Client: My target is barnase inhibitor: MTIILHFLRYIGRITMLTFTIDLTTVHSYFGLHEHLKEVFSLPDWYGRNMDALWDMLHCAFDEPATIEVIGVNGVRKDLKDVVRRLQLVLSYLEEEDGVLISYVRS

My starting nanobody is: EVQLVESGGGLVQPGGSLRLSCVGSGRTIRKYIMGWYRQAPGQEPEFLARIFKGGTKEYADSVKGRFTISRDLAKSTVYLQMDYLKPEDTAVYYCNAYRVVHNEEAWGQGTQVTVSS

Backbone model:
Amino acid sequence: MTIILHFLRYIGRITMLTFTIDLTTVHSYFGLHEHLKEVFSLPDWYGRNMDALWDMLHCAFDEPATIEVIGVNGVRKDLKDVVRRLQLVLSYLEEEDGVLISYVRS
Amino acid sequence: EVQLVESGGGLVQPGGSLRLSCVGSGRTIRKYIMGWYRQAPGQEPEFLARIFKGGTKEYADSVKGRFTISRDLAKSTVYLQMDYLKPEDTAVYYCNAYRVVHNEEAWGQGTQVTVSS
């Protein structure tokens, strides 16, 4: 976080958004996308795949935003590939949209 | 909150074309996923097209190749170009705006399109 951004937060000029993806609650591919739908308030027609997630979230954040990801290392073996794809989407959001991505251990 | 007003509907012969417009006010449409739907009497609403904030476009199979969604962010306007119109395209056409993360959705009042000889 830059000194300028910190200063603006101090004087109340900037709204900061935080979203939490808690993978410890995720036990299936369907459950992952239902969790993502809840976290980001995605509509019922959300396509429930990683390309769809990118389309929904790319350029979606008007304010500085942080996405916290909890529990990556503890996901079920059969979900590791889809979680890896999620991490790739999040990395593109960080790179292209300036979203801060934080991987949090409990 | 964004407010949406559709225009451009009317009576057209089969095979003809129309261009619908949807002007957003109150907020710029830049922050919204913009879409078009239609509803004929006695039928469920039907998704037609949407344009994502990044510019990716999505179409229902029923209109692919005939309908084109586009937008002009400077005018806060989204368009639906409709070509090769058929009588079954007769419906009220609605503009929709959805803002993910903020759980905000808005609908226009609708514009009537009638395809008839």

How does it sit?

Consultant: The structures and binding effects here all come from computation, not measurement. Numbering runs sequentially along each chain. The binder's I33 in CDR1 and R50 and F52 in CDR2 gather around target W45, with I33 and F52 also covering target M56. In CDR3, V100 and V101 meet the target's hydrophobic F19, L42, M56 and F61. Binder K31 and R99 form salt bridges with target D62.

Client: Binder R50 rests on target W45, while K53 touches target C59 and A60 and hydrogen-bonds to the M56 backbone. How would affinity compare after R50I and K53M?

Consultant: It is predicted to be comparable, so the starting design remains our baseline. Both replacements keep the packing, though the hydrogen bond goes, suggesting that neither positive charge is essential.

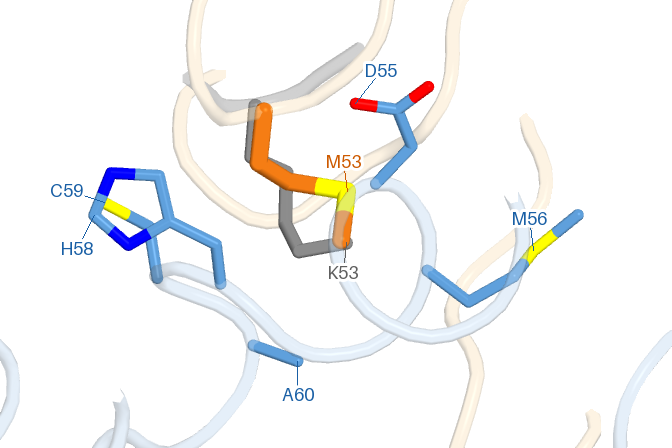
K53M is shown near target D55, M56, C59 and A60, with the old side chain gray, the new one orange and target residues blue. Throughout, dashed lines are the polar contacts of just the one model drawn; only those that persist from model to model count as bonds in the text.

Client: Binder F52 lies against target W45, D55 and M56. Would F52K hurt binding?

Consultant: Yes, it's predicted to hurt. Lysine gains a salt bridge with target D55 but loses W45, so the charge pair probably cannot repay the lost aromatic packing.

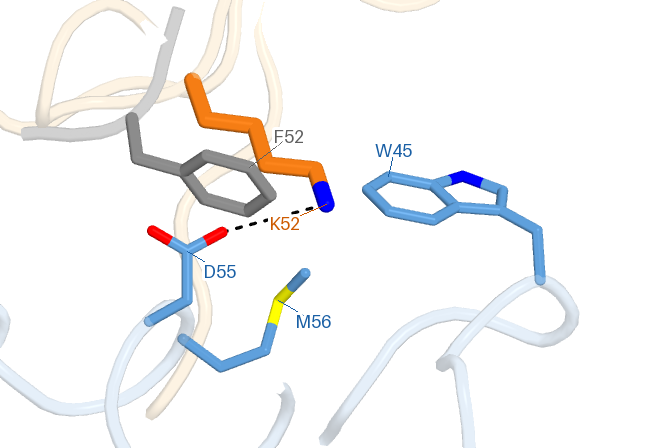
F52K is shown with target W45, D55 and M56.

Client: Binder K53 contacts target M56, C59 and A60, and G54 grazes target H58. Do K53S and G54V leave affinity intact?

Consultant: No, predicted affinity drops. Serine trades lysine's contacts for a hydrogen bond to the target's H58 backbone, and valine leans on H58. This step cannot separate their effects.

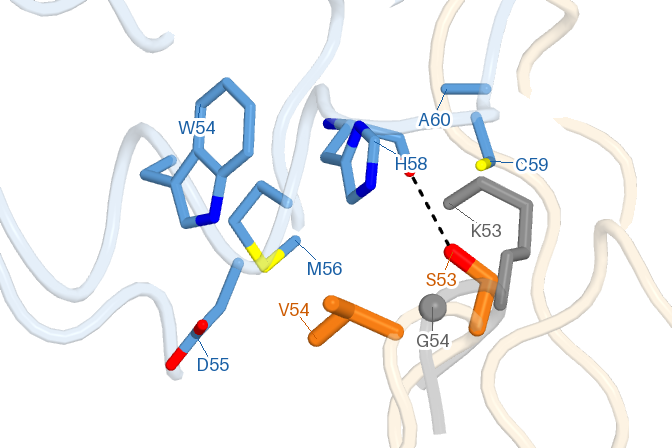
K53S and G54V appear beside target M56, H58, C59 and A60.

Client: Imagine R50K with F52L. Both original residues touch target W45, and F52 also meets D55 and M56. How would affinity compare?

Consultant: It is predicted to be far lower. No reliable binding arrangement emerges, so there are no new contacts to interpret. Disturbing two partners of target W45 together may be the cause.

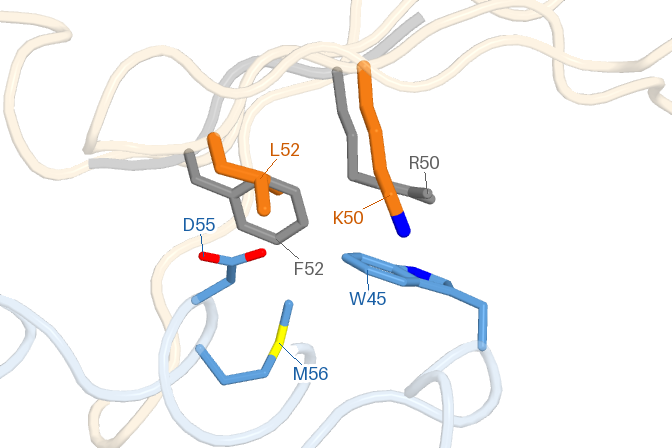
R50K and F52L are shown with target W45, D55 and M56.

Client: Binder K31 pairs with target D62, and G54 only brushes target H58. Would K31R with G54T hurt?

Consultant: No, they are expected to help, and both enter the baseline. Arginine hydrogen-bonds to the target backbone at C59 and F61. Threonine nestles against target W54, D55 and H58, hydrogen-bonding to D55. These gains apparently outweigh some lost CDR3 contacts, though neither replacement can be credited alone.

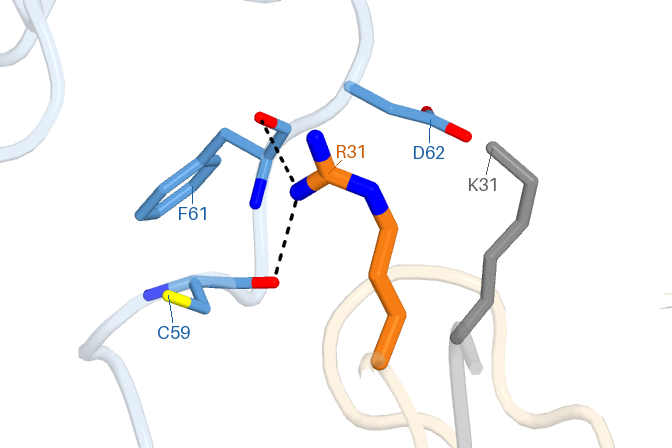
K31R is shown with target C59, F61 and D62.

Client: Binder R30, in CDR1, has no lasting target contact. Does R30S leave affinity intact?

Consultant: Yes, predicted affinity is intact, and the baseline stays. Serine finds no steady partner either, so this side chain probably contributes little.

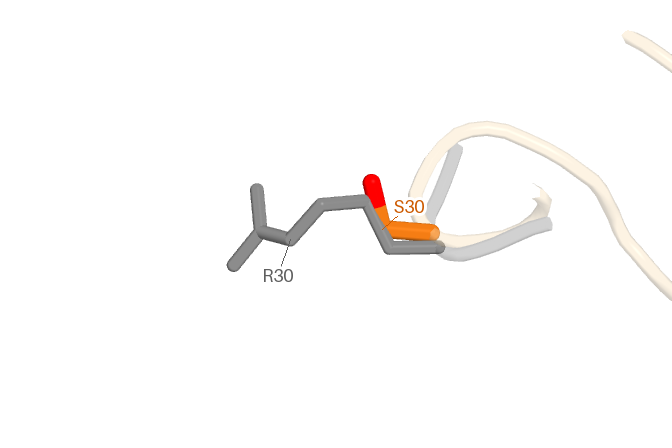
R30S is shown with no target residue close enough to draw.

Client: Binder T56, in CDR2, touches target D55 and hydrogen-bonds to it. How would a T56R version compare?

Consultant: Its computed affinity is lower. Arginine exchanges the hydrogen bond for a salt bridge with target D55. The contacts don't explain the drop, although immobilizing a long, charged side chain can be costly.

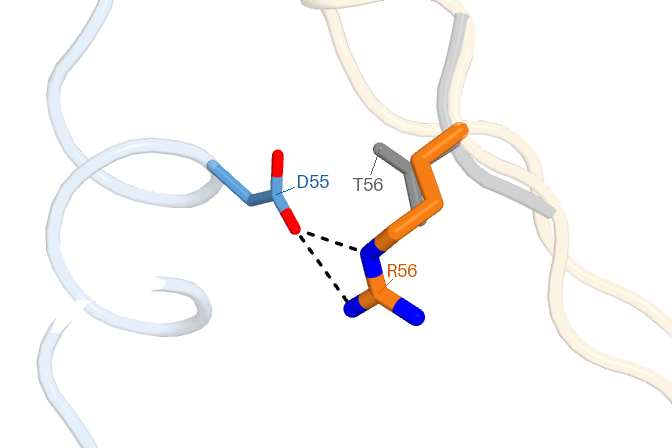
T56R appears beside target D55.

Client: Binder V100 now rests on target M56. Would V100Y hurt?

Consultant: Yes, it's predicted to hurt badly. Tyrosine reaches target F40, L42, L57, A60 and F61 and hydrogen-bonds to the F40 backbone. Despite those contacts, the ring may be too bulky for CDR3 to sit comfortably.

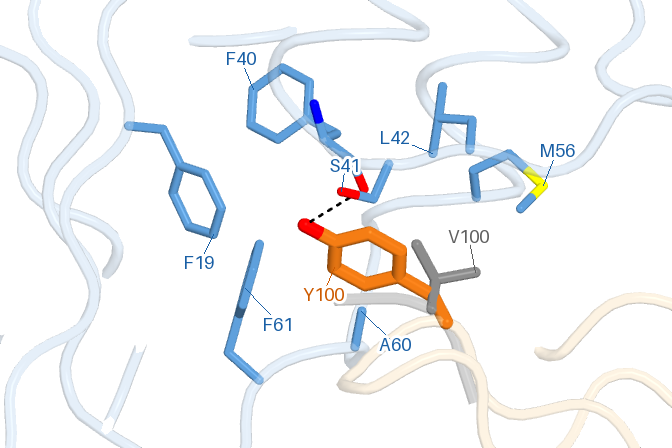
V100Y is shown among target F40, L42, M56, A60 and F61.

Client: Binder K53 now hydrogen-bonds to the target backbone at D55 and M56 and touches C59 and A60. Does K53G leave affinity unchanged?

Consultant: No, predicted affinity actually increases, and K53G joins the baseline. Glycine only skims target D55, H58 and C59, so contacts don't account for the gain. Perhaps it lets CDR2 adopt a less strained shape.

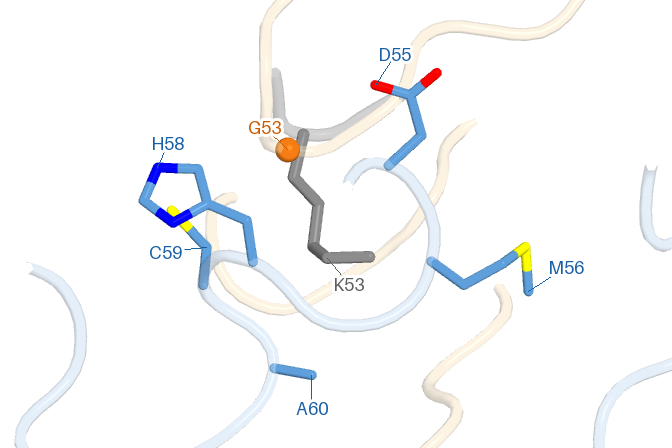
K53G is shown with target D55, M56, H58, C59 and A60.

Client: Binder R27, in CDR1, currently forms a salt bridge with target D62. What happens to affinity with R27N?

Consultant: It is modelled as roughly unchanged, so R27 stays. Asparagine makes no stable contact, which suggests that this bridge is dispensable.

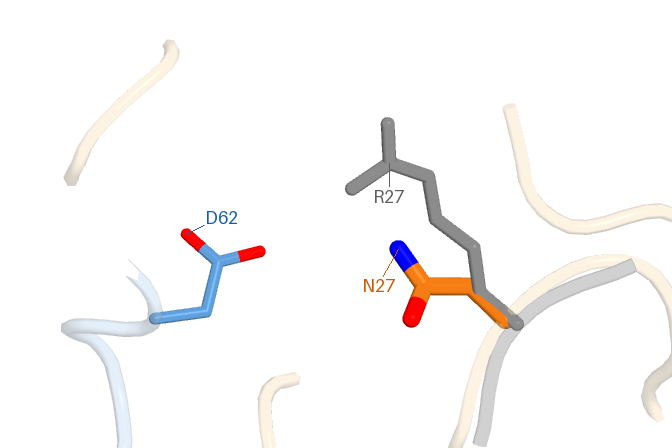
R27N appears with target D62.

Client: In the binder's CDR3, N103 touches target S41, while E104 has no steady partner. Would N103G with E104T hurt?

Consultant: No, the pair is predicted to help, and both are carried forward. Glycine hardly reaches target S41 and threonine has no steady contact, but binder V101 regains a backbone hydrogen bond with target F40, and binder V100 shifts from target M56 to A60. The benefit may come indirectly, from the loop settling differently.

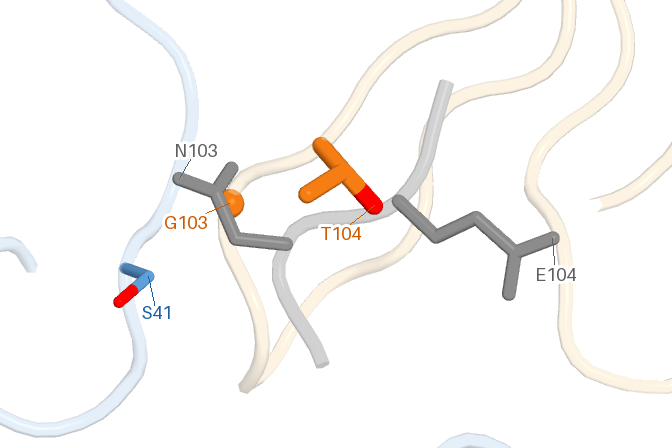
N103G and E104T are shown with target S41.

Client: Binder R31 hydrogen-bonds to the target backbone at C59 and F61, and T56 to target D55. Do R31H and T56L preserve affinity?

Consultant: Yes, computed affinity holds, and the baseline stays. Histidine keeps the bond to target C59 and touches D62, while leucine meets target D55 without a hydrogen bond. The lost bonds seem either minor or offset by contacts elsewhere.

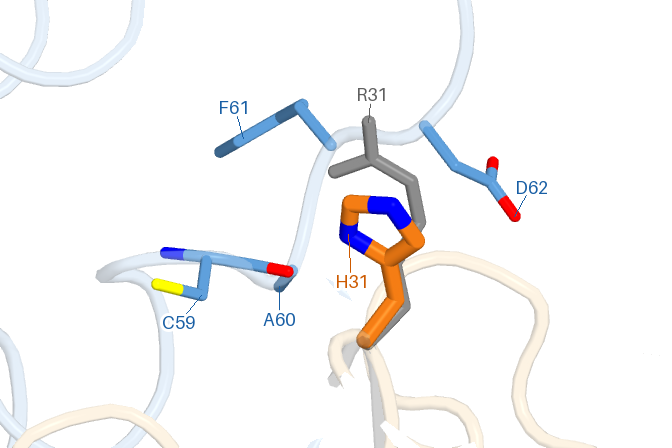
R31H is shown with target C59, A60, F61 and D62.

Client: Imagine R31V with I33G, where binder R31 holds that same stretch of backbone and I33 covers target W45 and M56. How would affinity compare?

Consultant: It is predicted to be much lower. Valine touches target D62, and glycine makes no lasting contact. Uncovering the hydrophobic patch is a plausible cause, though this step doesn't isolate I33G.

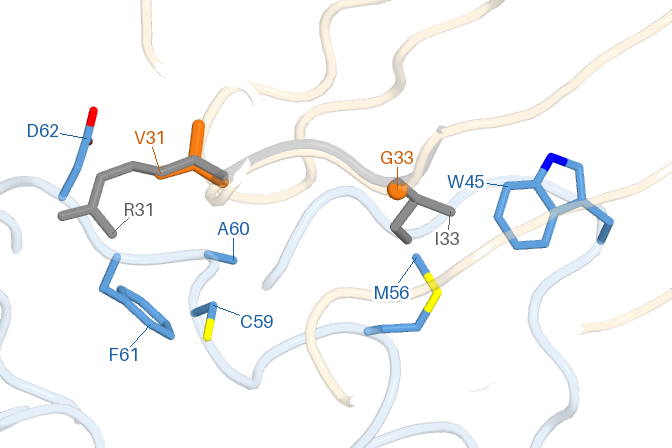
R31V and I33G appear with target W45, M56, C59, F61 and D62.

Client: Binder R50 still lies against target W45. Would R50T hurt?

Consultant: Yes, the predicted loss is large. Threonine scarcely reaches the ring. Since isoleucine keeps that contact and is tolerated alongside K53M, the position probably needs enough nonpolar surface against target W45 more than it needs charge.

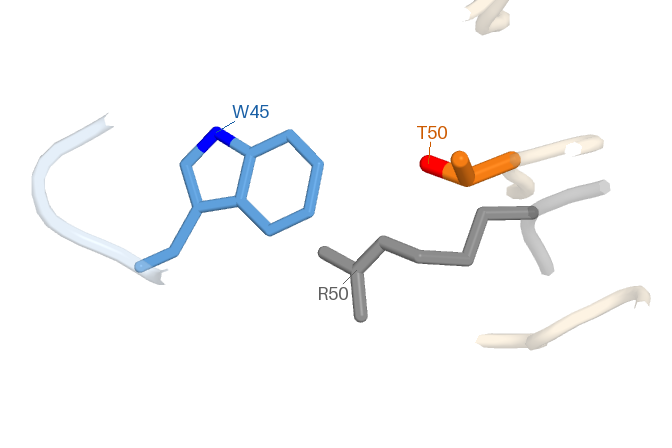
R50T is shown beside target W45.

Client: Binder T54 contacts target W54, D55 and H58, while V101 touches target F19 and F61 and bonds to the F40 backbone. Do T54S and V101G leave affinity intact?

Consultant: Yes, it is expected to hold, and the baseline is unchanged. Serine sits against target H58 and C59. Glycine loses the aromatic neighbors but keeps the backbone bond, which may matter more than the side chain here.

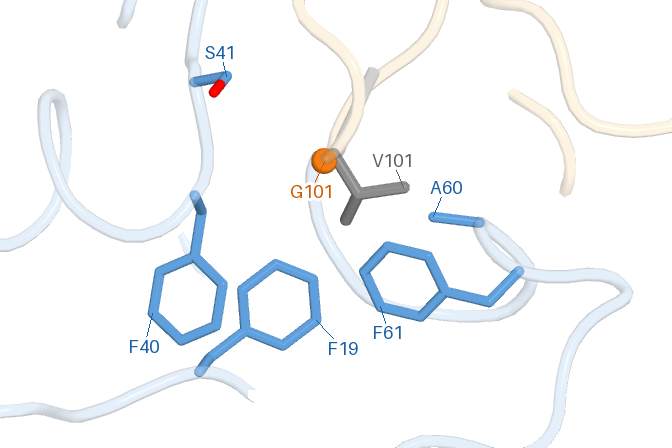
V101G is shown with target F19, F40 and F61.

Client: Consider R31Y alone, replacing the arginine that bonds to the target's C59 and F61 backbone. How would that compare?

Consultant: Predicted affinity is similar, so R31 remains. Tyrosine lies against target F61 and D62, and that packing may substitute for the hydrogen bonds.

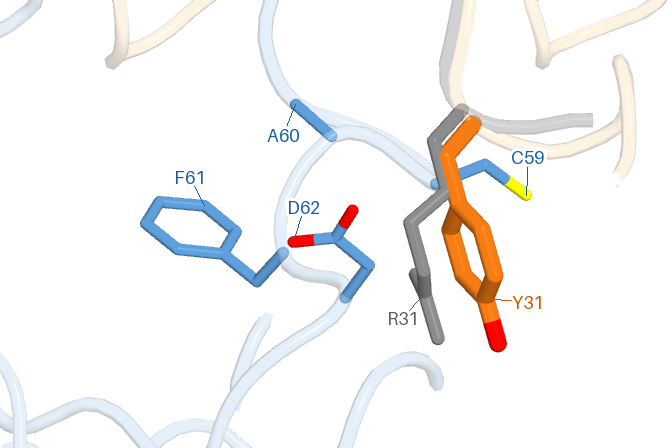
R31Y appears with target C59, A60, F61 and D62.

Client: Binder I33 and F52 share target W45 and M56, with F52 also touching target D55. Would I33L with F52R hurt?

Consultant: Yes, it's predicted to hurt severely. Leucine keeps isoleucine's partners, but arginine loses target W45, and binder T56 loses target D55. As with F52K, removing the ring is the likely problem, although I33L may contribute.

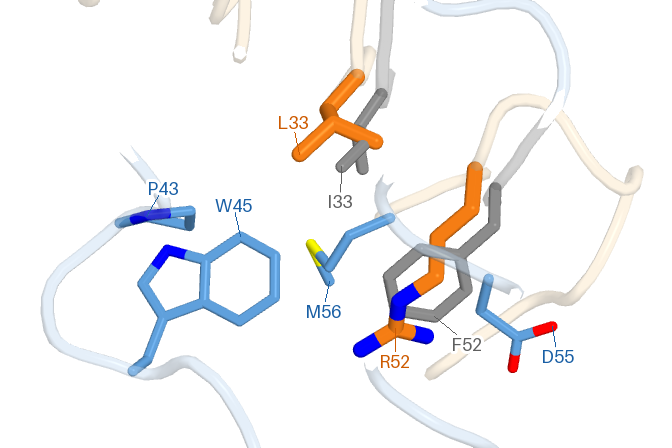
I33L and F52R are shown with target P43, W45, D55 and M56.

Client: Which design comes out best overall?

Consultant: The one carrying K31R, K53G, G54T, N103G and E104T. It has a confidently modelled interface and is predicted to bind far better than the start: EVQLVESGGGLVQPGGSLRLSCVGSGRTIRRYIMGWYRQAPGQEPEFLARIFGTGTKEYADSVKGRFTISRDLAKSTVYLQMDYLKPEDTAVYYCNAYRVVHGTEAWGQGTQVTVSS

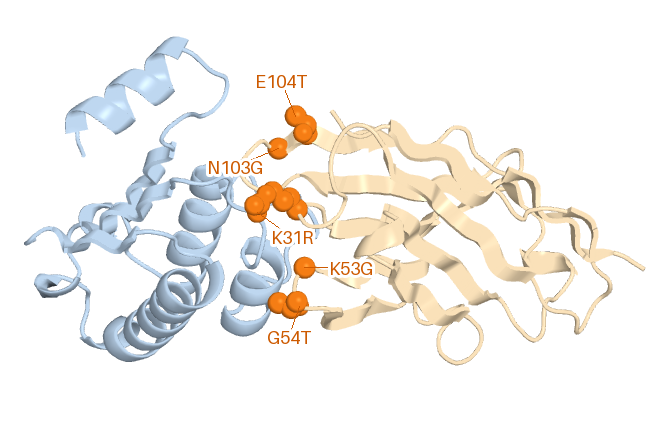
The final complex shows the target in pale blue and the binder in pale orange, with side chains that differ from the start as orange spheres.

Client: So what does this target want from a binder?

Consultant: The predictions favor covering target W45 and M56, using a hydrophobic side chain at binder position 33, an aromatic ring at 52 and enough reach at 50 to lie against the tryptophan. They also favor a compact hydrophobic residue at 100, near target L42 and A60, and a backbone hydrogen bond from 101 to target F40.

Around that core, they favor glycine at binder position 53, a small polar residue at 54, and glycine with threonine at 103 and 104. Position 31 accepts arginine, histidine or tyrosine along the target's C59 to D62 loop.

They argue against stripping back binder positions 33 or 50, putting tyrosine at 100, or introducing positive residues at 52 or 56, even when these gain a salt bridge with target D55.